# Mutating a minibinder against a PTS transporter subunit

A helical surface that mixes hydrophobic and charged side chains poses two problems at once. A binder must cover the nonpolar patches closely, and it must offer suitable partners to the polar groups it shields from water. The site considered here, on the PTS lactose/cellobiose transporter subunit IIA of Bombilactobacillus bombi, was such a surface, with methionine, leucine and isoleucine lying among acids, amides and histidines.

Target sequence: MNDKLVSIAMNIILHAGDARKLISEAGDNIANLQLNKAEKKLQSAHESILLAHKAQTNLLQKEANGENIPYSILFNHAQDTLMATTTEFNCTKQLIKLVKTFIKNKQEEDIK

Starting minibinder, 73 residues: SEVREFLEERLEILEAYAERLENGGELSDEELIAVASDPNPALVEAIRGLSSEELYRALASAMRTIRDALAAD

Predicted structure:
Amino acid sequence: MNDKLVSIAMNIILHAGDARKLISEAGDNIANLQLNKAEKKLQSAHESILLAHKAQTNLLQKEANGENIPYSILFNHAQDTLMATTTEFNCTKQLIKLVKTFIKNKQEEDIK
Amino acid sequence: SEVREFLEERLEILEAYAERLENGGELSDEELIAVASDPNPALVEAIRGLSSEELYRALASAMRTIRDALAAD
């Protein structure tokens, strides 16, 4: 029975971790003004976030059905990682918007 | 597509780790960090506390979710 709960926690960790790495790479792309690459990285990151959320929903359903979800570093880390990753994703999307605005304003200034 | 290429690359990596575990091998601390994409020593120790069978099943489960995502696309 613990095998299924461990697998769920590991799925959250694996998929959220993958997304977090892709988000970091998107940040590097933004720093180099490679915004199209950054957006493509975020598309892959979003897919991994969705996979992590699917695993989290499975965990929440088991708890709601009365299964005892043991306290452990593994489970706490899984939940913390998914929350942090989701926040980093949203922040990176806003950073792309900011940079696009900055580029547009600079291009309009140079035309003058 | 970028999503498909990412999922295929990730699947390959997980398959290699799962094959090593199936053959009686182990993952190094650095490989466990790569699995979690997190260098946290407490997490690495928690993952190391899993049996090889538990870790293999977790990787197999993650691979199944990736394969399902690839099939839907």
């Amino acid at each position: 029975m613990n095998d299924k709960l461990v697998s769920i926690a590991m799925n959250i960790i694996l998929h959220a971790g993958d997304a977090r790495k892709l988000i970091s790479e998107a940040g590097d792309n933004i720093a180099n003004l490679q915004l199209n690459k950054a957006e493509k990285k975020l598309q892959s990151a979003h897919e991994s976030i969705l996979l992590a959320h699917k695993a989290q929903t499975n965990l929440l359903q088991k708890e709601a059905n009365g299964e005892n979800i043991p306290y452990s570093i593994l489970f706490n880390h899984a939940q913390d990682t998914l929350m942090a990753t989701t926040t980093e994703f949203n922040c990176t999307k806003q950073l792309i918007k900011l940079v696009k605005t900055f580029i547009k304003n600079k291009q309009e200034e140079d035309i003058k | 597509s970028e999503v498909r290429e990412f999922l295929e690359e990730r699947l390959e990596i997980l398959e290699a780790y799962a094959e090593r575990l199936e053959n009686g091998g182990e993952l190094s601390d650095e490989e466990l960090i790569a699995v979690a994409s997190d260098p946290n020593p407490a997490l690495v120790e928690a993952i190391r506390g899993l049996s090889s069978e538990e870790l293999y099943r977790a990787l197999a489960s993650a691979m199944r979710t990736i394969r399902d995502a690839l099939a839907a696309d």

All structures and binding effects described here came from computation, not experiment.

In the starting model, binder helix 1 lay against target residues including D18, L22 and E47. Helices 2 and 3 and the neighboring loops covered target M10, I13, L14 and H77, while helix 4 ran past target D3, N11 and H15. Each design was made from the baseline, the best sequence up to that point, and compared with it.

## D38P+E54S

For binding to the target, D38P+E54S was predicted to be strongly detrimental. Binder D38, in a loop, had formed a hydrogen bond to target H77, and E54 on helix 4 had sat near the like charge of target D3. Serine removed that charge, while proline gave up the hydrogen-bonding side chain and would restrict the loop backbone. The variant could not be placed reliably on the target, and the two effects could not be separated. The starting design remained the baseline.

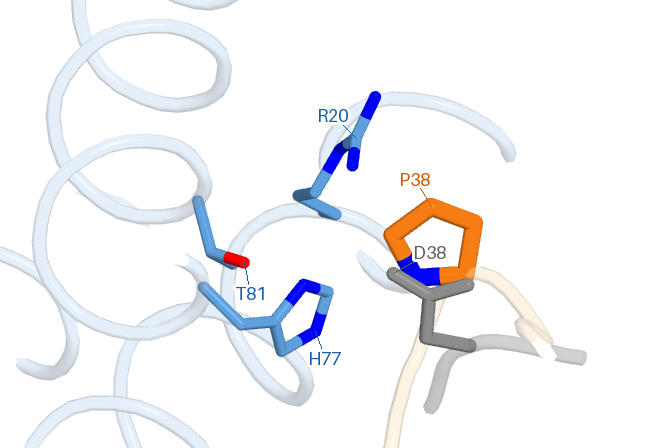
Binder mutation D38P, with the old side chain in gray, the new one in orange, and target R20, H77 and T81 in blue. Only one of the repeated predictions is pictured each time, with dashes for its possible hydrogen bonds; the text follows the consensus of the predictions, so the two can differ.

## V3R

The V3R change was predicted to hurt binding. On binder helix 1, V3 had rested against target Q43 and E47. Arginine can pair with glutamate, but no dependable model of the complex emerged to show such a pair or to explain the loss. Valine was retained.

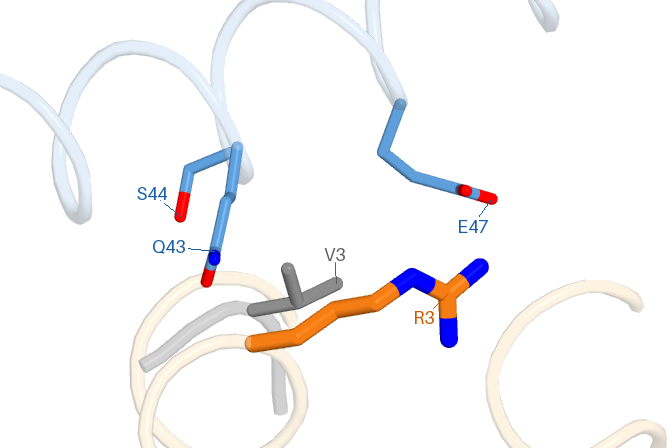
V3R laid onto the earlier design's pose, beside target Q43, S44 and E47.

## R10Y+E54L

In the R10Y+E54L variant, the binder's predicted hold on the target was much weaker. R10 on binder helix 1 had lain against target D18 and formed a salt bridge with it, which neutral tyrosine cannot do. Leucine removed the negative charge near target D3 but offered that acid no polar partner. Losing the salt bridge was a plausible cause, although the binding geometry was uncertain and either mutation could have contributed. Neither was kept.

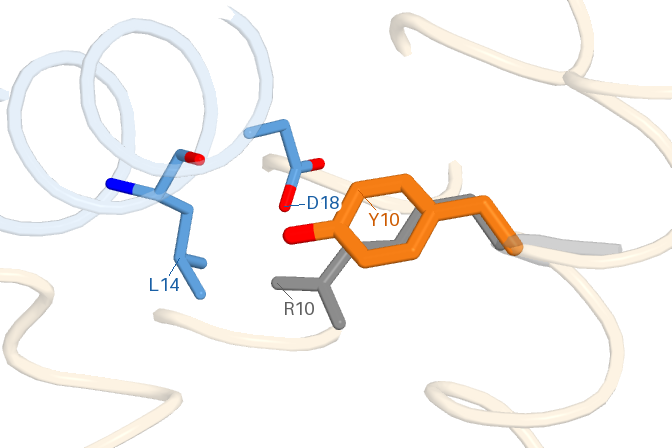
R10Y superimposed on the earlier design's pose, with target L14 and D18.

## A62M

The computed binding outlook for A62M was negative. A62 on binder helix 4 had only grazed target N11, L14 and H15. Light contact need not mean spare room, and methionine may have been too long for the space, though no trustworthy pose was available to confirm this. Alanine stayed.

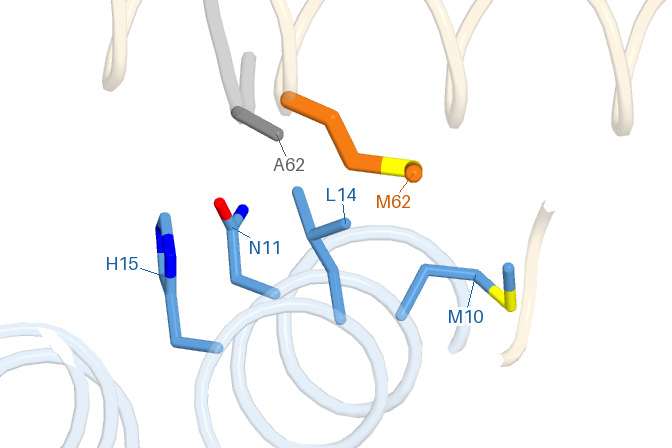
A62M among target M10, N11, L14 and H15.

## E2A+D38L

For binding, E2A+D38L was modelled as detrimental. Binder E2 on helix 1 had leaned on target K40, and alanine removed most of that side chain. Leucine resembles aspartate in shape but could not reproduce the hydrogen bond from binder D38 to target H77. The variant's placement was unresolved, either loss might have mattered, and the pair was discarded.

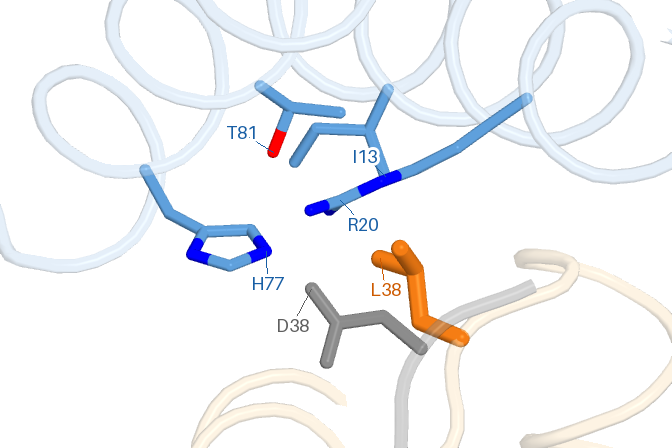
D38L with target I13, R20, H77 and T81.

## I47Y

The I47Y change hurt predicted binding. I47 on binder helix 3 had made a hydrophobic contact with target M10. A larger, rigid ring with a polar tip may have fitted this patch less well, but the model gave no secure position for the variant. The baseline kept isoleucine.

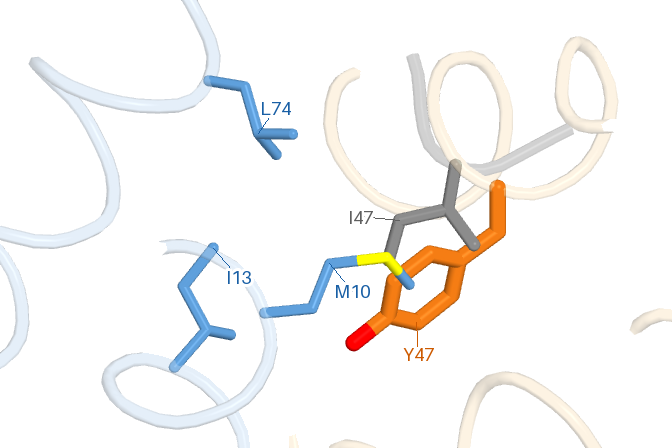
I47Y near target M10, I13 and L74.

## L43M

In the L43M variant, the binder's hold was computed to be weaker. L43, also on binder helix 3, had nestled against target I13 and H77. Methionine is likewise hydrophobic, so the result suggested that leucine's branched shape mattered. With no reliable bound structure this remained an inference, and the mutation was dropped.

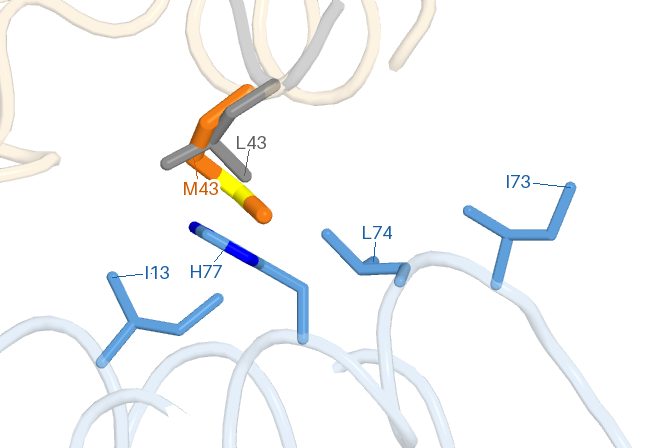
L43M alongside target I13, I73, L74 and H77.

## E54Q

The predicted binding outlook for E54Q was positive. Binder E54 had placed a carboxylate close to that of target D3, whereas Q54 formed a hydrogen bond to it. Glutamine has nearly the same reach as glutamate, but its neutral amide can donate hydrogen bonds, so it probably turned a repulsion into an attraction. Serine and leucine had also removed this charge, though only alongside other mutations that could have masked a benefit.

The gain came despite the loss of the hydrogen bond between binder D38 and target H77. The E54Q design became the baseline.

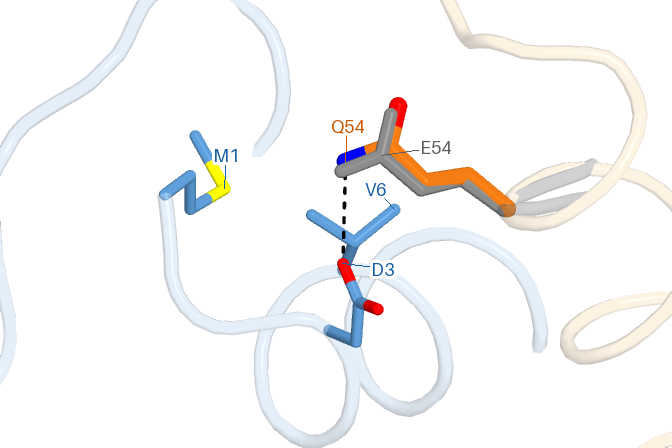
E54Q with target M1, D3 and V6.

## D38M+A58M

For binding to the target, D38M+A58M was computed to be highly detrimental. In the new baseline, binder D38 only brushed target H77, while A58 on helix 4 sat against target M10. A long side chain in place of that alanine could have pushed the helices apart, and the loop also lost a charge. The variant had no well-defined pose to distinguish these possibilities and was set aside.

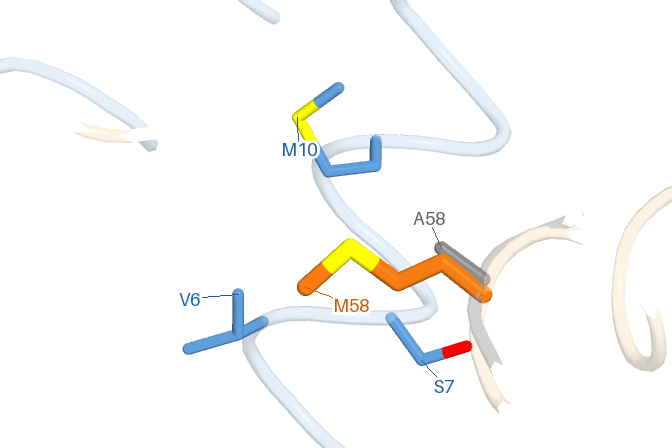
A58M beside target V6, S7 and M10.

## A36T

The A36T change was predicted to help binding. A36 on binder helix 2 had made only glancing contact with target I13, L14, G17 and D18, whereas threonine packed against I13. In the adjoining binder loop, S37 exchanged a hydrogen bond to target D18 for one to the backbone of target G17, and D38 regained its bond to target H77.

A modest, branched addition thus appeared to fill space at the hydrophobic patch and perhaps to settle the loop. A36T joined E54Q in the baseline.

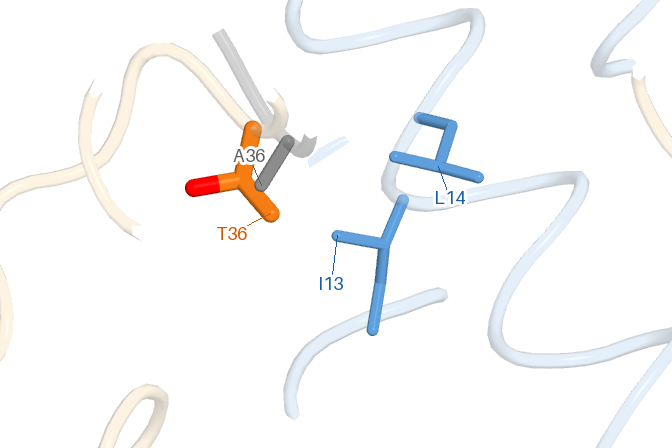
A36T next to target I13 and L14.

## S61D+A69S

In the S61D+A69S variant, the binder's modelled hold on the target was stronger. Both positions lay on binder helix 4. S61 had formed a hydrogen bond to target N11, and D61 bonded to target S7 instead. A69 had scarcely reached target E47 and L51, whereas S69 made a hydrogen bond to E47. Target N11 also gained bonds to the backbone of binder A58 and A62.

This wider polar network may have seated the helix more securely, although neither mutation could be credited alone. Both were carried forward with A36T and E54Q.

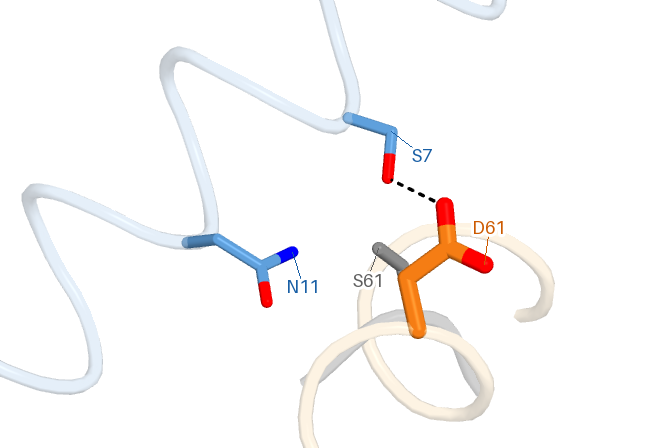
S61D with target S7 and N11.

## D38A+L59V

The computed binding outlook for D38A+L59V was strongly negative. Binder D38 had bonded to target H77, and L59 on helix 4 had lightly touched target L14. Neither replacement kept a consistent contact with the target. Farther away, binder F6 shifted from target D18 to S48. The missing hydrogen bond may have contributed, but the smaller valine might also have altered the binder's internal packing. The baseline was unchanged.

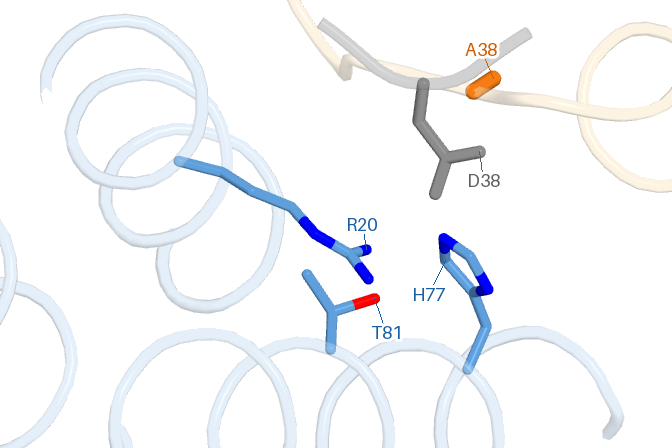
D38A near target R20, H77 and T81.

## V3R on the updated baseline

For predicted binding, V3R was this time roughly neutral. Binder R3 lay against target S44 and E47, where valine had met Q43 and E47. Other helix 1 contacts rearranged: binder E2 left target K40 for a salt bridge with K41, binder F6 traded target S44 for K21, and binder L7 lost target E47.

These gains and losses may have cancelled. Arginine had now failed to improve either background, with an effect that depended on the rest of the sequence, and it was not adopted.

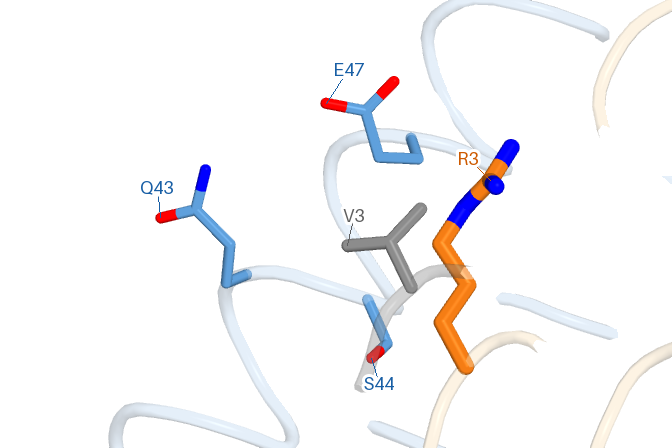
V3R with target Q43, S44 and E47.

## V35F+L50Y

The V35F+L50Y change was predicted to hurt binding severely. On binder helix 2, F35 kept valine's contact with target L14 and added M10. In the loop before helix 4, Y50 kept leucine's contacts with target V6 and M10 and added L74. Binder A62 also packed against target L14, while binder F6 lost target D18.

The added contacts did not explain the result. The rings may have introduced strain, a reminder that touching more of a target need not mean fitting it better. Both were rejected.

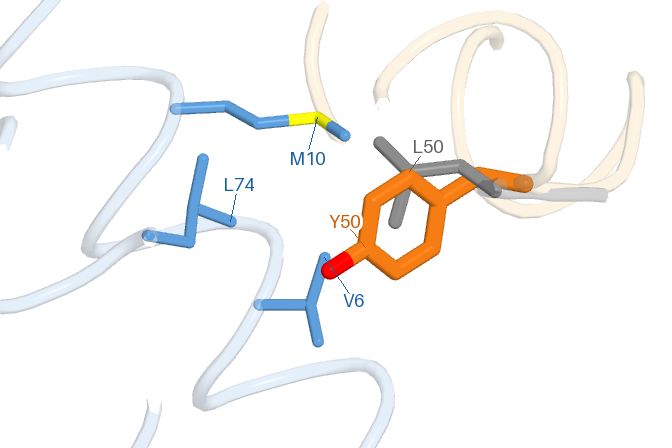
L50Y among target V6, M10 and L74.

## L59I+I66T

In the L59I+I66T variant, the binder's hold was expected to be weaker. On binder helix 4, I59 lost leucine's faint contact with target L14, and T66 merely skimmed target H15, against which isoleucine had packed. Binder F6 gained contact with target S48. The smaller, more polar threonine probably covered the histidine less well, but position 59 could have shared the cost. Neither mutation was retained.

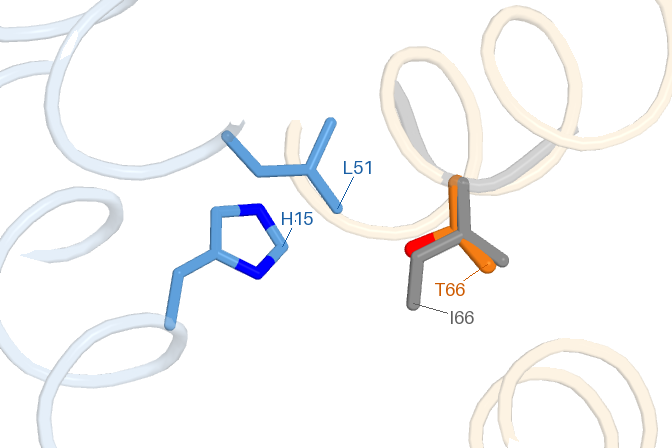
I66T beside target H15 and L51.

## L43R+R57K

The predicted binding outlook for L43R+R57K was strongly negative. Binder R43 gave up leucine's packing with target I13 and H77. It instead touched and hydrogen-bonded to target T81, bringing its positive charge close to target R20. Binder D38 left target H77 for a salt bridge with R20, and binder S37 gained a hydrogen bond to target D18 and contact with K21.

On helix 4, K57 preserved arginine's salt bridge to target D3. Lost packing and charge repulsion at position 43 were therefore the likelier causes, although L43R was not tested alone. The baseline stood.

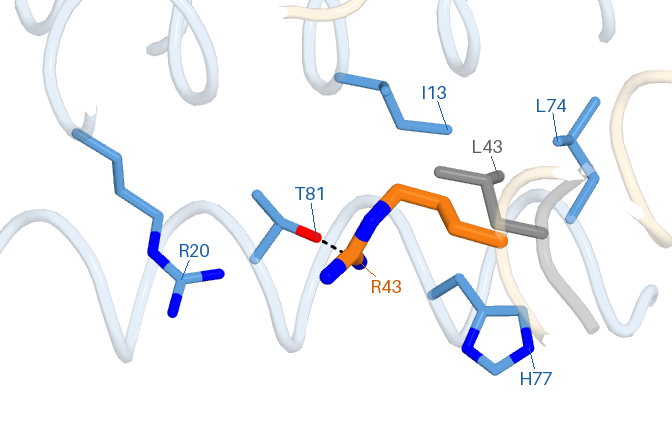
L43R with target I13, R20, L74, H77 and T81.

## A46L

For binding to the target, A46L was computed to be about neutral. A46 on binder helix 3 had just reached target I73 and L74, and leucine packed against I73. Target L14 lost contact with binder V35 and met the binder's own L14, while binder S37 gained a hydrogen bond to target D18 and contact with K21. The extra bulk seemed to redistribute contacts without a net benefit, so alanine stayed.

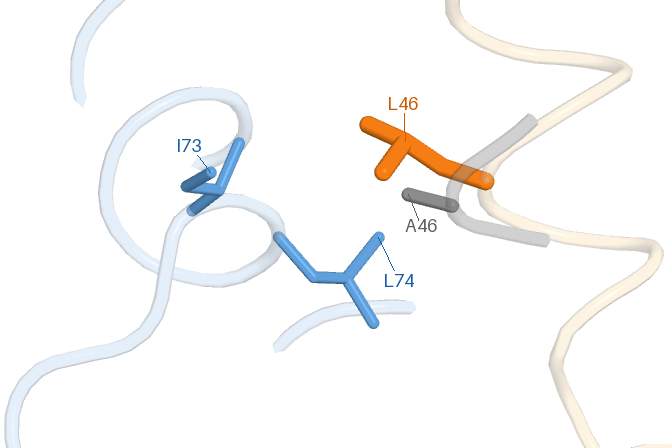
A46L near target I73 and L74.

## R10A

The R10A change was predicted to hurt binding greatly. Alanine removed both the charge and the long side chain that binder R10 had laid against target D18, and the complex could no longer be modelled with confidence. This single mutation isolated the importance of R10 and supported the earlier interpretation of R10Y+E54L. Arginine was kept.

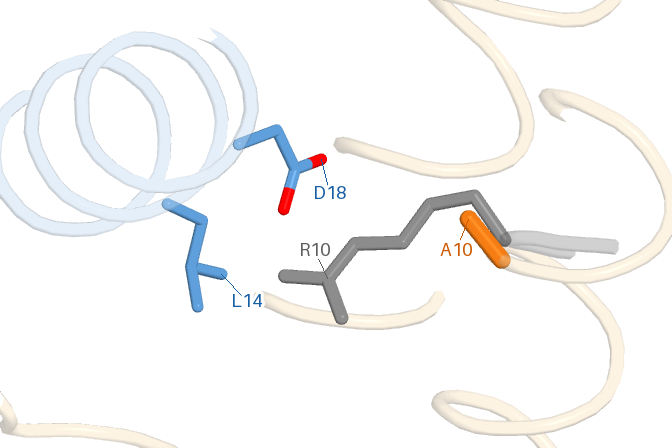
R10A laid onto the earlier design's pose, with target L14 and D18.

## A36T+E54Q+S61D+A69S

The best design overall carried A36T+E54Q+S61D+A69S. Its predicted binding was far better than that of the starting design, and its interface was modelled with confidence.

Final sequence: SEVREFLEERLEILEAYAERLENGGELSDEELIAVTSDPNPALVEAIRGLSSEQLYRALADAMRTIRDSLAAD

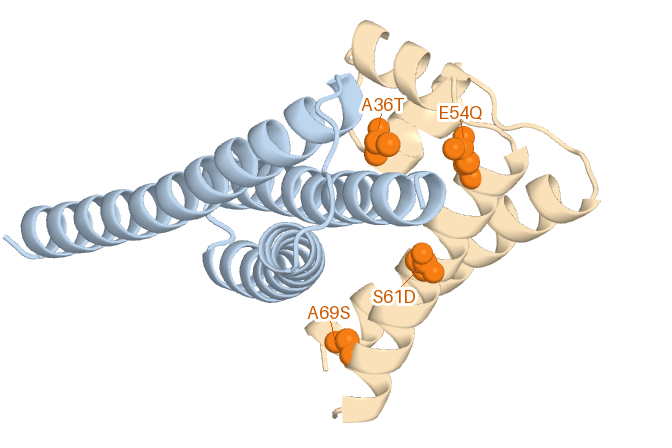
The final complex, with the target in pale blue, the binder in pale orange, and side chains that differ from the start as orange spheres.

Over the hydrophobic patch formed by target V6, M10, I13 and L14, the predictions favored branched side chains of moderate size: binder V35, T36, L43, I47 and L50. Designs with aromatic rings at binder positions 35, 47 or 50, or with methionine or arginine at 43, fared worse. Along helix 4, the preferred sequence kept alanine at 58 and 62, leucine at 59, and isoleucine at 66 against target H15, although of these only position 62 was tested alone.

Around that patch, the predictions favored complementary polar groups. These were binder R10 for target D18, binder Q54 and R57 for target D3, and, as a pair, binder D61 and S69 for target S7 and E47. They also favored keeping binder D38 near target H77, with the caution that every replacement came with a second mutation. The changes to avoid, on this computed evidence, were removing the arginine at position 10, placing like charges together, and adding bulk where the surfaces already met.